# Design review: a minibinder against phospholipase A2

The target was phospholipase A2.

Target sequence: LRILMLLLFSHGLSPAQGSLLQLHQMISEATGKNAFLHYGFYGCYCGLGGKGQPKDATDRCCQLHDTCYQNLLEHGCNAKTRSYCYSWHQGRLSCRPGSRCSYLSCECDRSLALCLRRNISSYRKGYQFFPQIRCY

Starting binder: DDDGELDPEEAALFIEVYIAFFKLQVEANEDDDEKSEVYRRALKRIKQALRDFKKSGRSFPREAIRDVREAFKEAAQELEEIEEEEEEEEDQ

Here is the predicted structure of the unmutated complex.
């Protein structure tokens, strides 16, 4: 974790900004790749929004994550604004106990991070900055 | 179809998080002039995209996200070139 990052945003961070930043940090830890650069605009589902057929296994990970968030929202948990505690240690990613919504939100994100890690070998650079207008 | 339109509030938050990320990368790379300049240029472009988005009353979230994506794409290409040059120098 970067103490400077926390200091820079502790006064102005909305819950949604903190949740998104936390997700990117978790993905970066699990994959060894900078999540902002490698997964922020990947395919049709990785990043903001999503429609059409996922391009590959990495994109399908993100599609499933979008579905995970939608399921939580339908059951009263807004994962997009929920922070949680987790640990990454020696290749193991664990969600810490907390409120029901915090734990479930963490589990959606954990599933994404591990799915992306499992599919690194099929990651396609050509999808890294995919224009969503081409998703149908 | 809600999935076909980006929520303007979510688009702004997304862009703001990426601005924060790039600010941190400029600071983290202060000792590497080439890398910090890449992040600084991307940051300038992304800030402009957010200003234009807000000036339009948040009317065109897909265009704002496109502008951020393109700034990232250019930054990622430049970073890759810098890293390739550093690897070649180490091997020599």

All structures and binding effects described here were computed, and none was measured.

## Helix 3 and the helix 1 salt bridge

Candidate 1 put F72→L into the binder, and predicted affinity rose above that of the starting design. On helix 3, F72 had rested against the target's F36, L37, F41 and F129. Leucine kept all of these but F36, and elsewhere binder A20 lost touch with target F9. Lost contacts did not explain a gain, though a smaller, more flexible hydrophobic side chain may have fitted more easily among the target's rings. This candidate became the parent, the best design so far and the base for further changes.

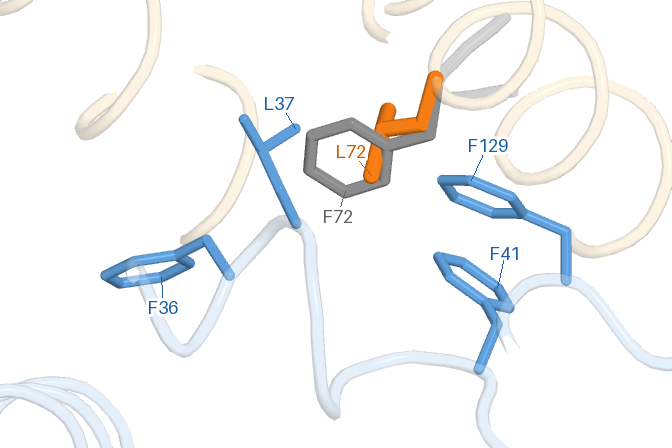
F72→L beside target F36, L37, F41 and F129, with the old side chain in gray, the new one in orange and target residues in blue. Each close-up shows one of several predicted models, with close polar atoms joined by dashes; only those that persist from model to model count as bonds in the text.

In candidate 2, Q77→R on binder helix 3 had a neutral influence on predicted binding. Neither side chain made a lasting contact with the target, so the added charge had no evident partner. The parent was retained.

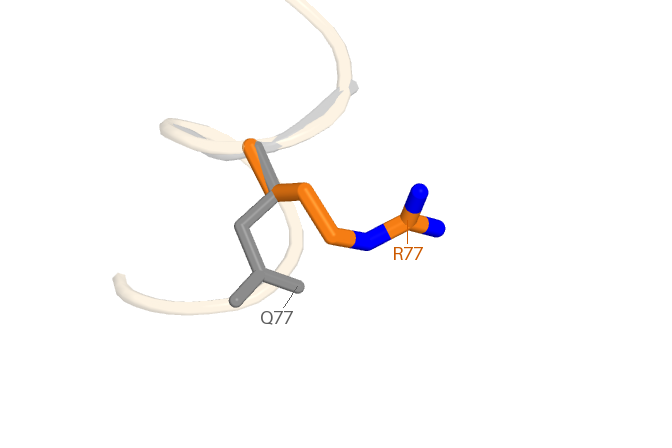
Q77→R, with no target residue near enough to draw.

Candidate 3, E10→D on binder helix 1, tied with the parent on computed affinity. Both acids formed a salt bridge with target K80, suggesting that the flexible lysine could accommodate a partner one carbon shorter. The change was not kept.

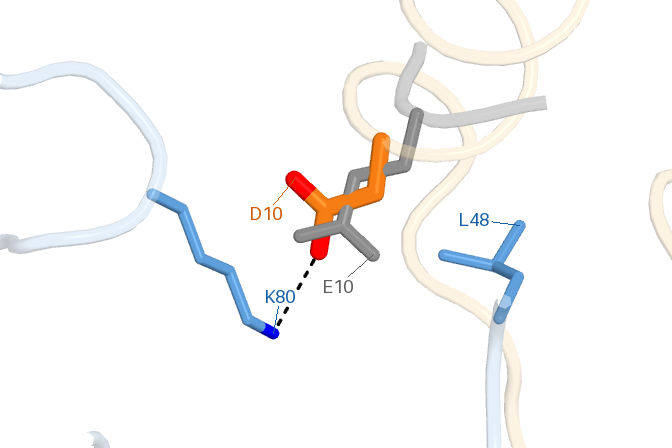
E10→D with target L48 and K80.

Candidate 4 combined A20→V, R69→H and E80→A, and was predicted to be a weaker binder than the parent. On helix 3, alanine removed the salt bridge from E80 to target K125. H69 stayed against target F41 and F129 and gained a hydrogen bond to the F129 backbone, but lacked arginine's contact with target P131. Binder position 20, on helix 1, had no stable contact before or after. The helix 3 losses were plausible causes, although neither was tested alone, and the set was dropped.

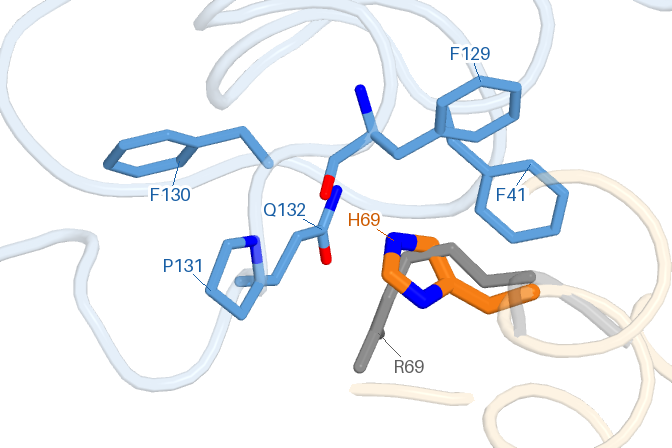
R69→H with target F41 and the target loop from F129 to Q132.

When F14→M, R62→D and L72→Q went into the binder in candidate 5, predicted affinity fell sharply. On helix 1, M14 still met target F41 and L48 but lost G47. On helix 3, D62 removed a positive charge from near target K51 without forming a contact of its own. Q72 retained leucine's neighbors, target L37, F41 and F129, and hydrogen-bonded to the target's F36 backbone. Burying a polar amide there may have cost more than that bond repaid, though losing the ring of binder F14 could also have mattered. The parent stood.

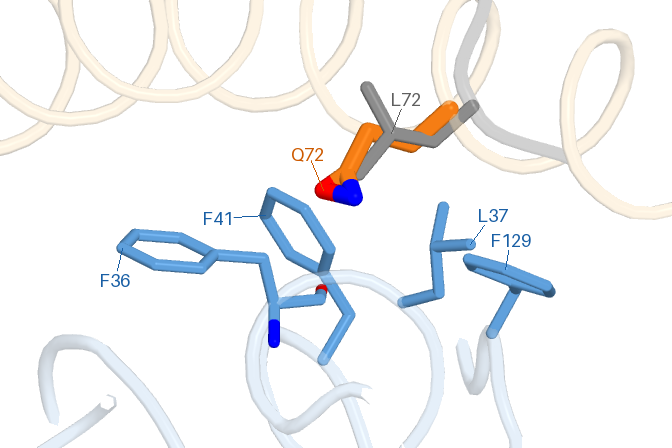
L72→Q among target F36, L37, F41 and F129.

## The middle of helix 1

In candidate 6, A20→V alone neither favored nor disfavored modelled binding. Valine, like alanine, found no steady partner on the target, and it was not adopted here. This result pointed to the helix 3 changes as the likelier source of candidate 4's decline.

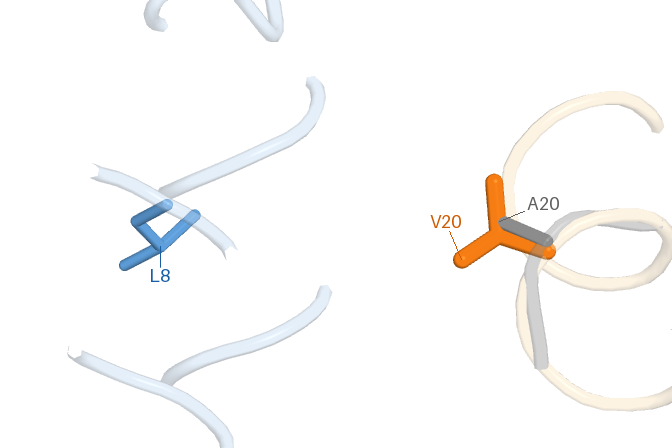
A20→V with target L8.

Candidate 7 carried L13→N, A20→V and F21→E, and it beat the parent on predicted affinity. Binder L13 had lain against target A16 and Q17, whereas N13 stayed with Q17 and hydrogen-bonded to it, as amides readily do. Binder F21 had touched target N34 and F36. Glutamate kept the F36 contact, hydrogen-bonded to N34 and formed a salt bridge with target R2. This time binder V20 reached target F9 and L21.

Elsewhere, binder E16 lost its hydrogen bond to target Q17, and binder L72 lost contact with target L37. Giving polar target residues polar partners probably outweighed those losses, but no single change could be credited, and valine had been neutral alone. All three changes were carried forward in the new parent.

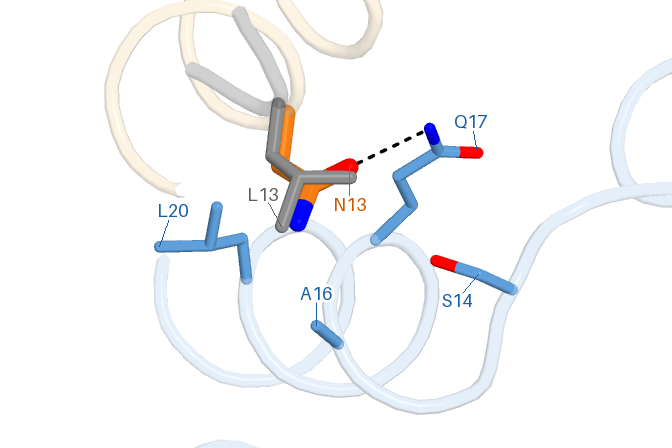
L13→N with target S14, A16, Q17 and L20.

Candidate 8, Y18→R, behaved in the predictions as a severely compromised binder. In the parent, Y18 lay against target F36 and F41 and hydrogen-bonded to the F36 backbone. The variant could not be placed reliably on the target, so its contacts were unknown. Presumably a flexible, charged arginine could not replace a ring that supplied both aromatic packing and a well-positioned hydroxyl. Tyrosine stayed.

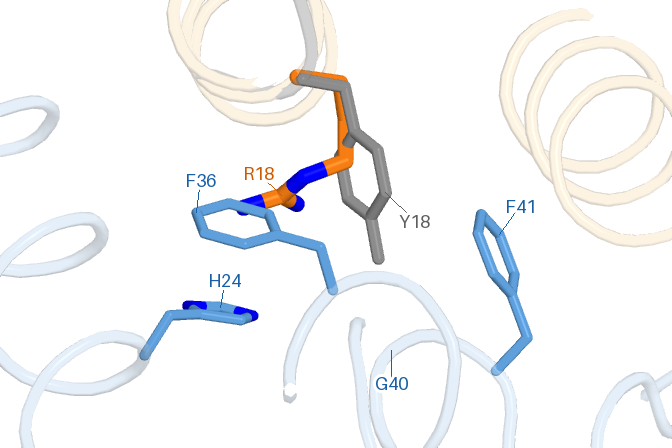
Y18→R, overlaid on the parent's pose, with target H24, F36, G40 and F41.

## Around target F41, L48 and K80

With A11→I in binder helix 1, candidate 9 held the parent's predicted affinity. Alanine only grazed target L48, and isoleucine did no more, so the added bulk apparently bought no useful packing. The change was set aside.

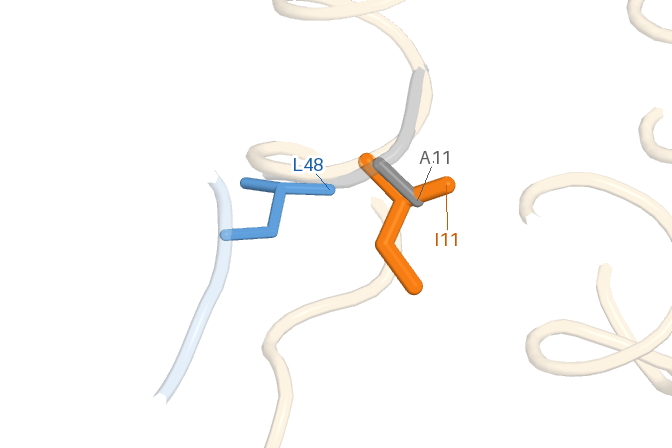
A11→I beside target L48.

Candidate 10 repeated E10→D on the current parent, with a neutral effect on computed binding. The salt bridge to target K80 again survived the shortening, and the binder kept E10.

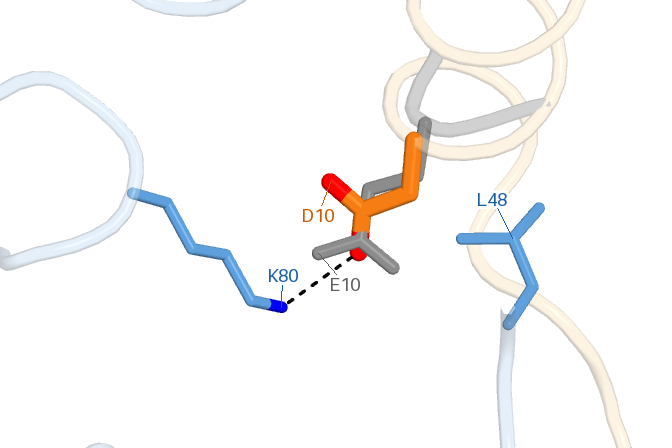
E10→D near target L48 and K80.

Candidate 11 combined F14→D, E16→S and L72→K, and lost heavily to the parent on predicted affinity. Binder F14 had covered target F41 and L48, binder E16 had touched target Q17, and binder L72 had sat against target F41 and F129. No trustworthy arrangement of the new complex emerged. Placing charges at two hydrophobic positions was the likely trouble, since charged groups are costly to strip of water, but the changes were not separated. None was kept.

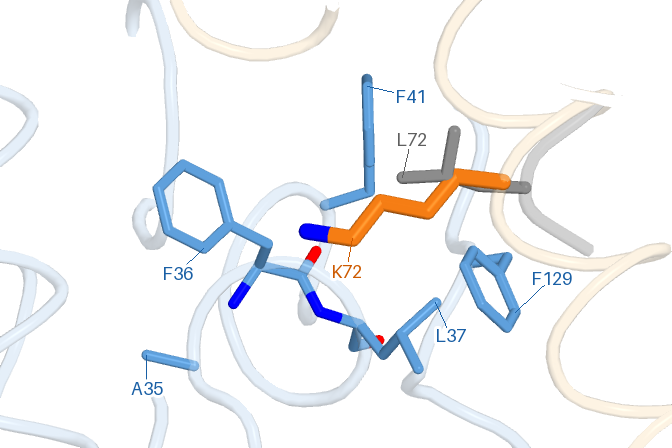
L72→K, overlaid on the parent's pose, with target A35, F36, L37, F41 and F129.

## Helices 2 and 3

Candidate 12, Q48→R on binder helix 2, was modelled as equivalent to the parent. Neither glutamine nor arginine engaged the target consistently, and the parent was left as it was.

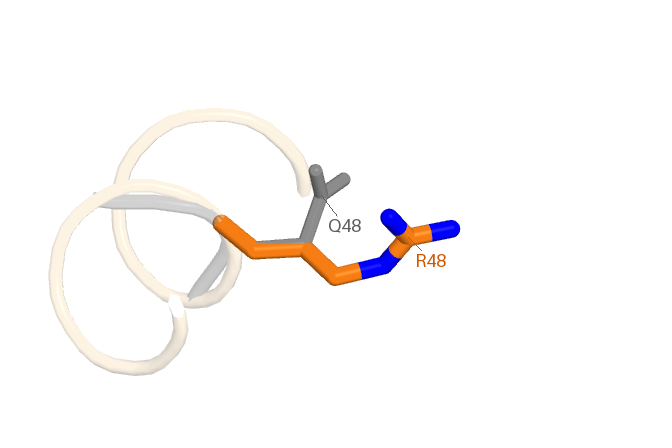
Q48→R, with no target residue within drawing range.

When candidate 13 put Q77→R into the current parent, expected affinity held. As before, this helix 3 position had no regular partner on the target with either side chain, and glutamine remained.

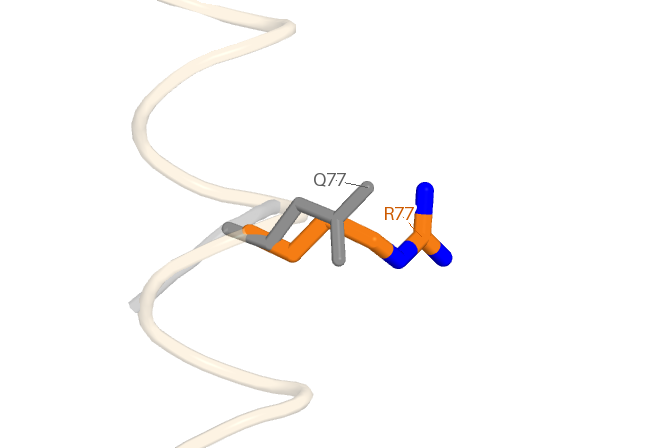
Q77→R, with no target residue close enough to show.

## Helix 1 opposite target Q17, F36 and the N-terminal helix

In candidate 14, V17→A had little influence on predicted binding. Binder V17 had touched target Q17, L20, L21 and F36, while alanine reached only L20 and F36. Nearby, binder N13 picked up target A16, binder E16 regained its hydrogen bond to target Q17, and binder L24 lost target F9. The gains may have offset the thinner packing. The parent kept valine.

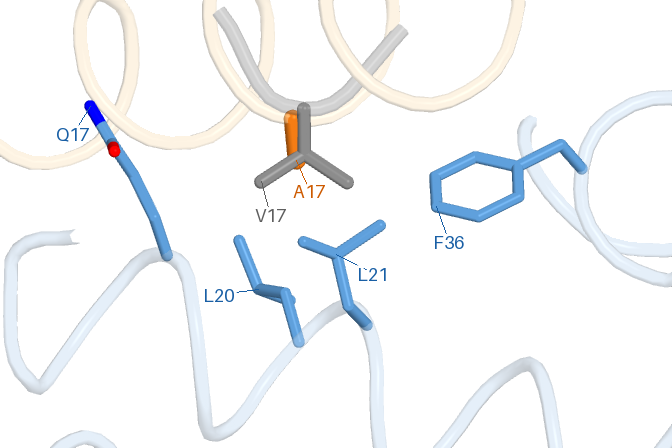
V17→A with target Q17, L20, L21 and F36.

Candidate 15, E16→K, drew level with the parent on computed affinity. Lysine leaned on target Q17 just as glutamate had, suggesting that the sign of the charge mattered little beside this neutral amide. The change was not taken up.

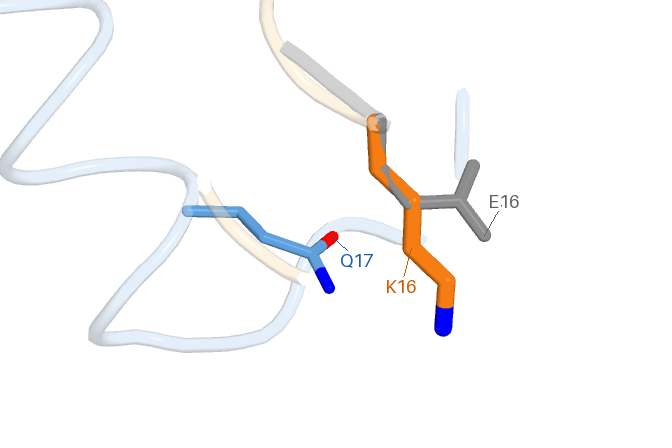
E16→K beside target Q17.

Candidate 16 joined F14→I and E21→W on helix 1 with A76→M on helix 3, and was predicted to be a poorer binder than the parent. I14 kept target L48 but traded F41 for L20. W21 lay against target N34, F36 and L37, without glutamate's salt bridge to R2 or hydrogen bond to N34. M76 added target L37 and H38 to alanine's contact with F129.

Binder E10 also gained target L48, and binder E16 hydrogen-bonded to target Q17, but binder L24 came away from target M5, L6 and F9. The new packing apparently failed to repay the losses at F41 and along the target's N-terminal helix, though the blame could not be assigned to one change. The set was discarded.

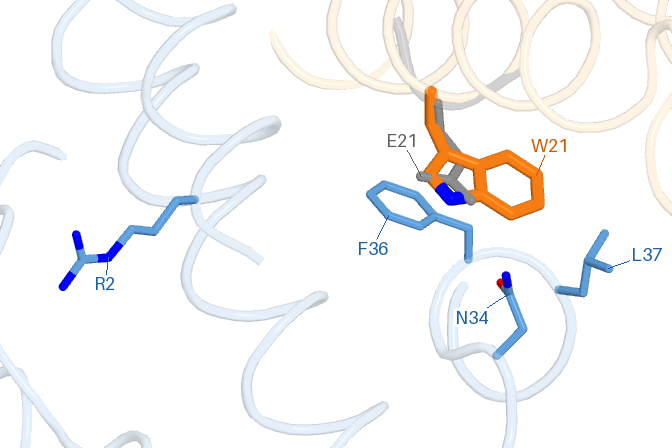
E21→W with target R2, N34, F36 and L37.

Candidate 17 put L6→V, E21→P and L24→M into the binder, and predicted affinity fell. In the loop before helix 1, V6 preserved leucine's contact with target L48. P21 touched target L21 and F36 but gave up the polar links to R2 and N34. M24 met target L7 in place of M5, L6 and F9, while binder L72 regained target L37. The lost polar links, the shifted packing and proline's tendency to distort a helix could each have contributed. The parent was retained.

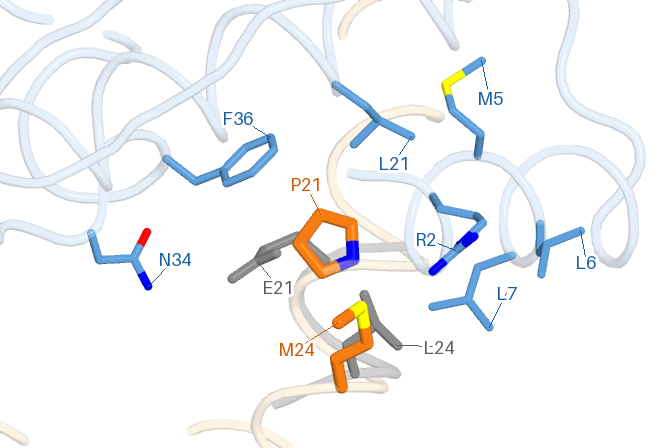
L24→M and E21→P with target R2, M5, L6, L7, L21, N34 and F36.

## The interface as a whole

The best design overall was candidate 7, which differed from the start by L13→N, A20→V, F21→E and F72→L. It was predicted to bind far better than the starting design, and its interface was modelled with confidence.

Final binder: DDDGELDPEEAANFIEVYIVEFKLQVEANEDDDEKSEVYRRALKRIKQALRDFKKSGRSFPREAIRDVREALKEAAQELEEIEEEEEEEEDQ

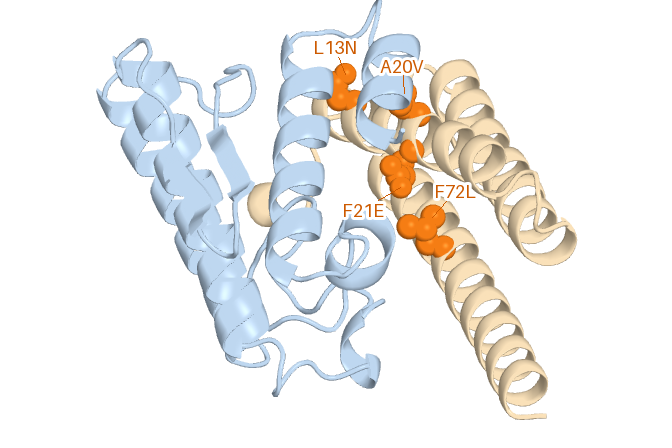
The whole final complex, with the target in pale blue, the binder in pale orange and the side chains that differ from the start as orange spheres.

The predictions favored a hydrophobic center, built from binder helices 1 and 3, over target F36, F41, L48 and F129. On the binder this meant tyrosine at 18, phenylalanine at 14 and leucine in preference to phenylalanine at 72, supported by L6, I65, V68, R69, K73 and A76. Single changes backed the choices at 18 and 72, whereas F14 was only replaced alongside other residues.

Around that center, the favored design paired binder N13 with target Q17 and binder E21 with target R2 and N34, while hydrophobic binder V20 and L24 met the target's N-terminal helix. Acids at binder positions 10 and 80 faced target K80 and K125, and either acid served at 10. Most evidence for these outer contacts came from combined changes. Binder positions 11, 16, 17, 48 and 77 tolerated the single changes tried, without predicted benefit.

The predictions argued most strongly against arginine at binder position 18 and against combinations that replaced F14 while making position 72 polar or charged. They also disfavored every combination that gave up the salt bridge of binder E21 or E80, even when new contacts appeared elsewhere.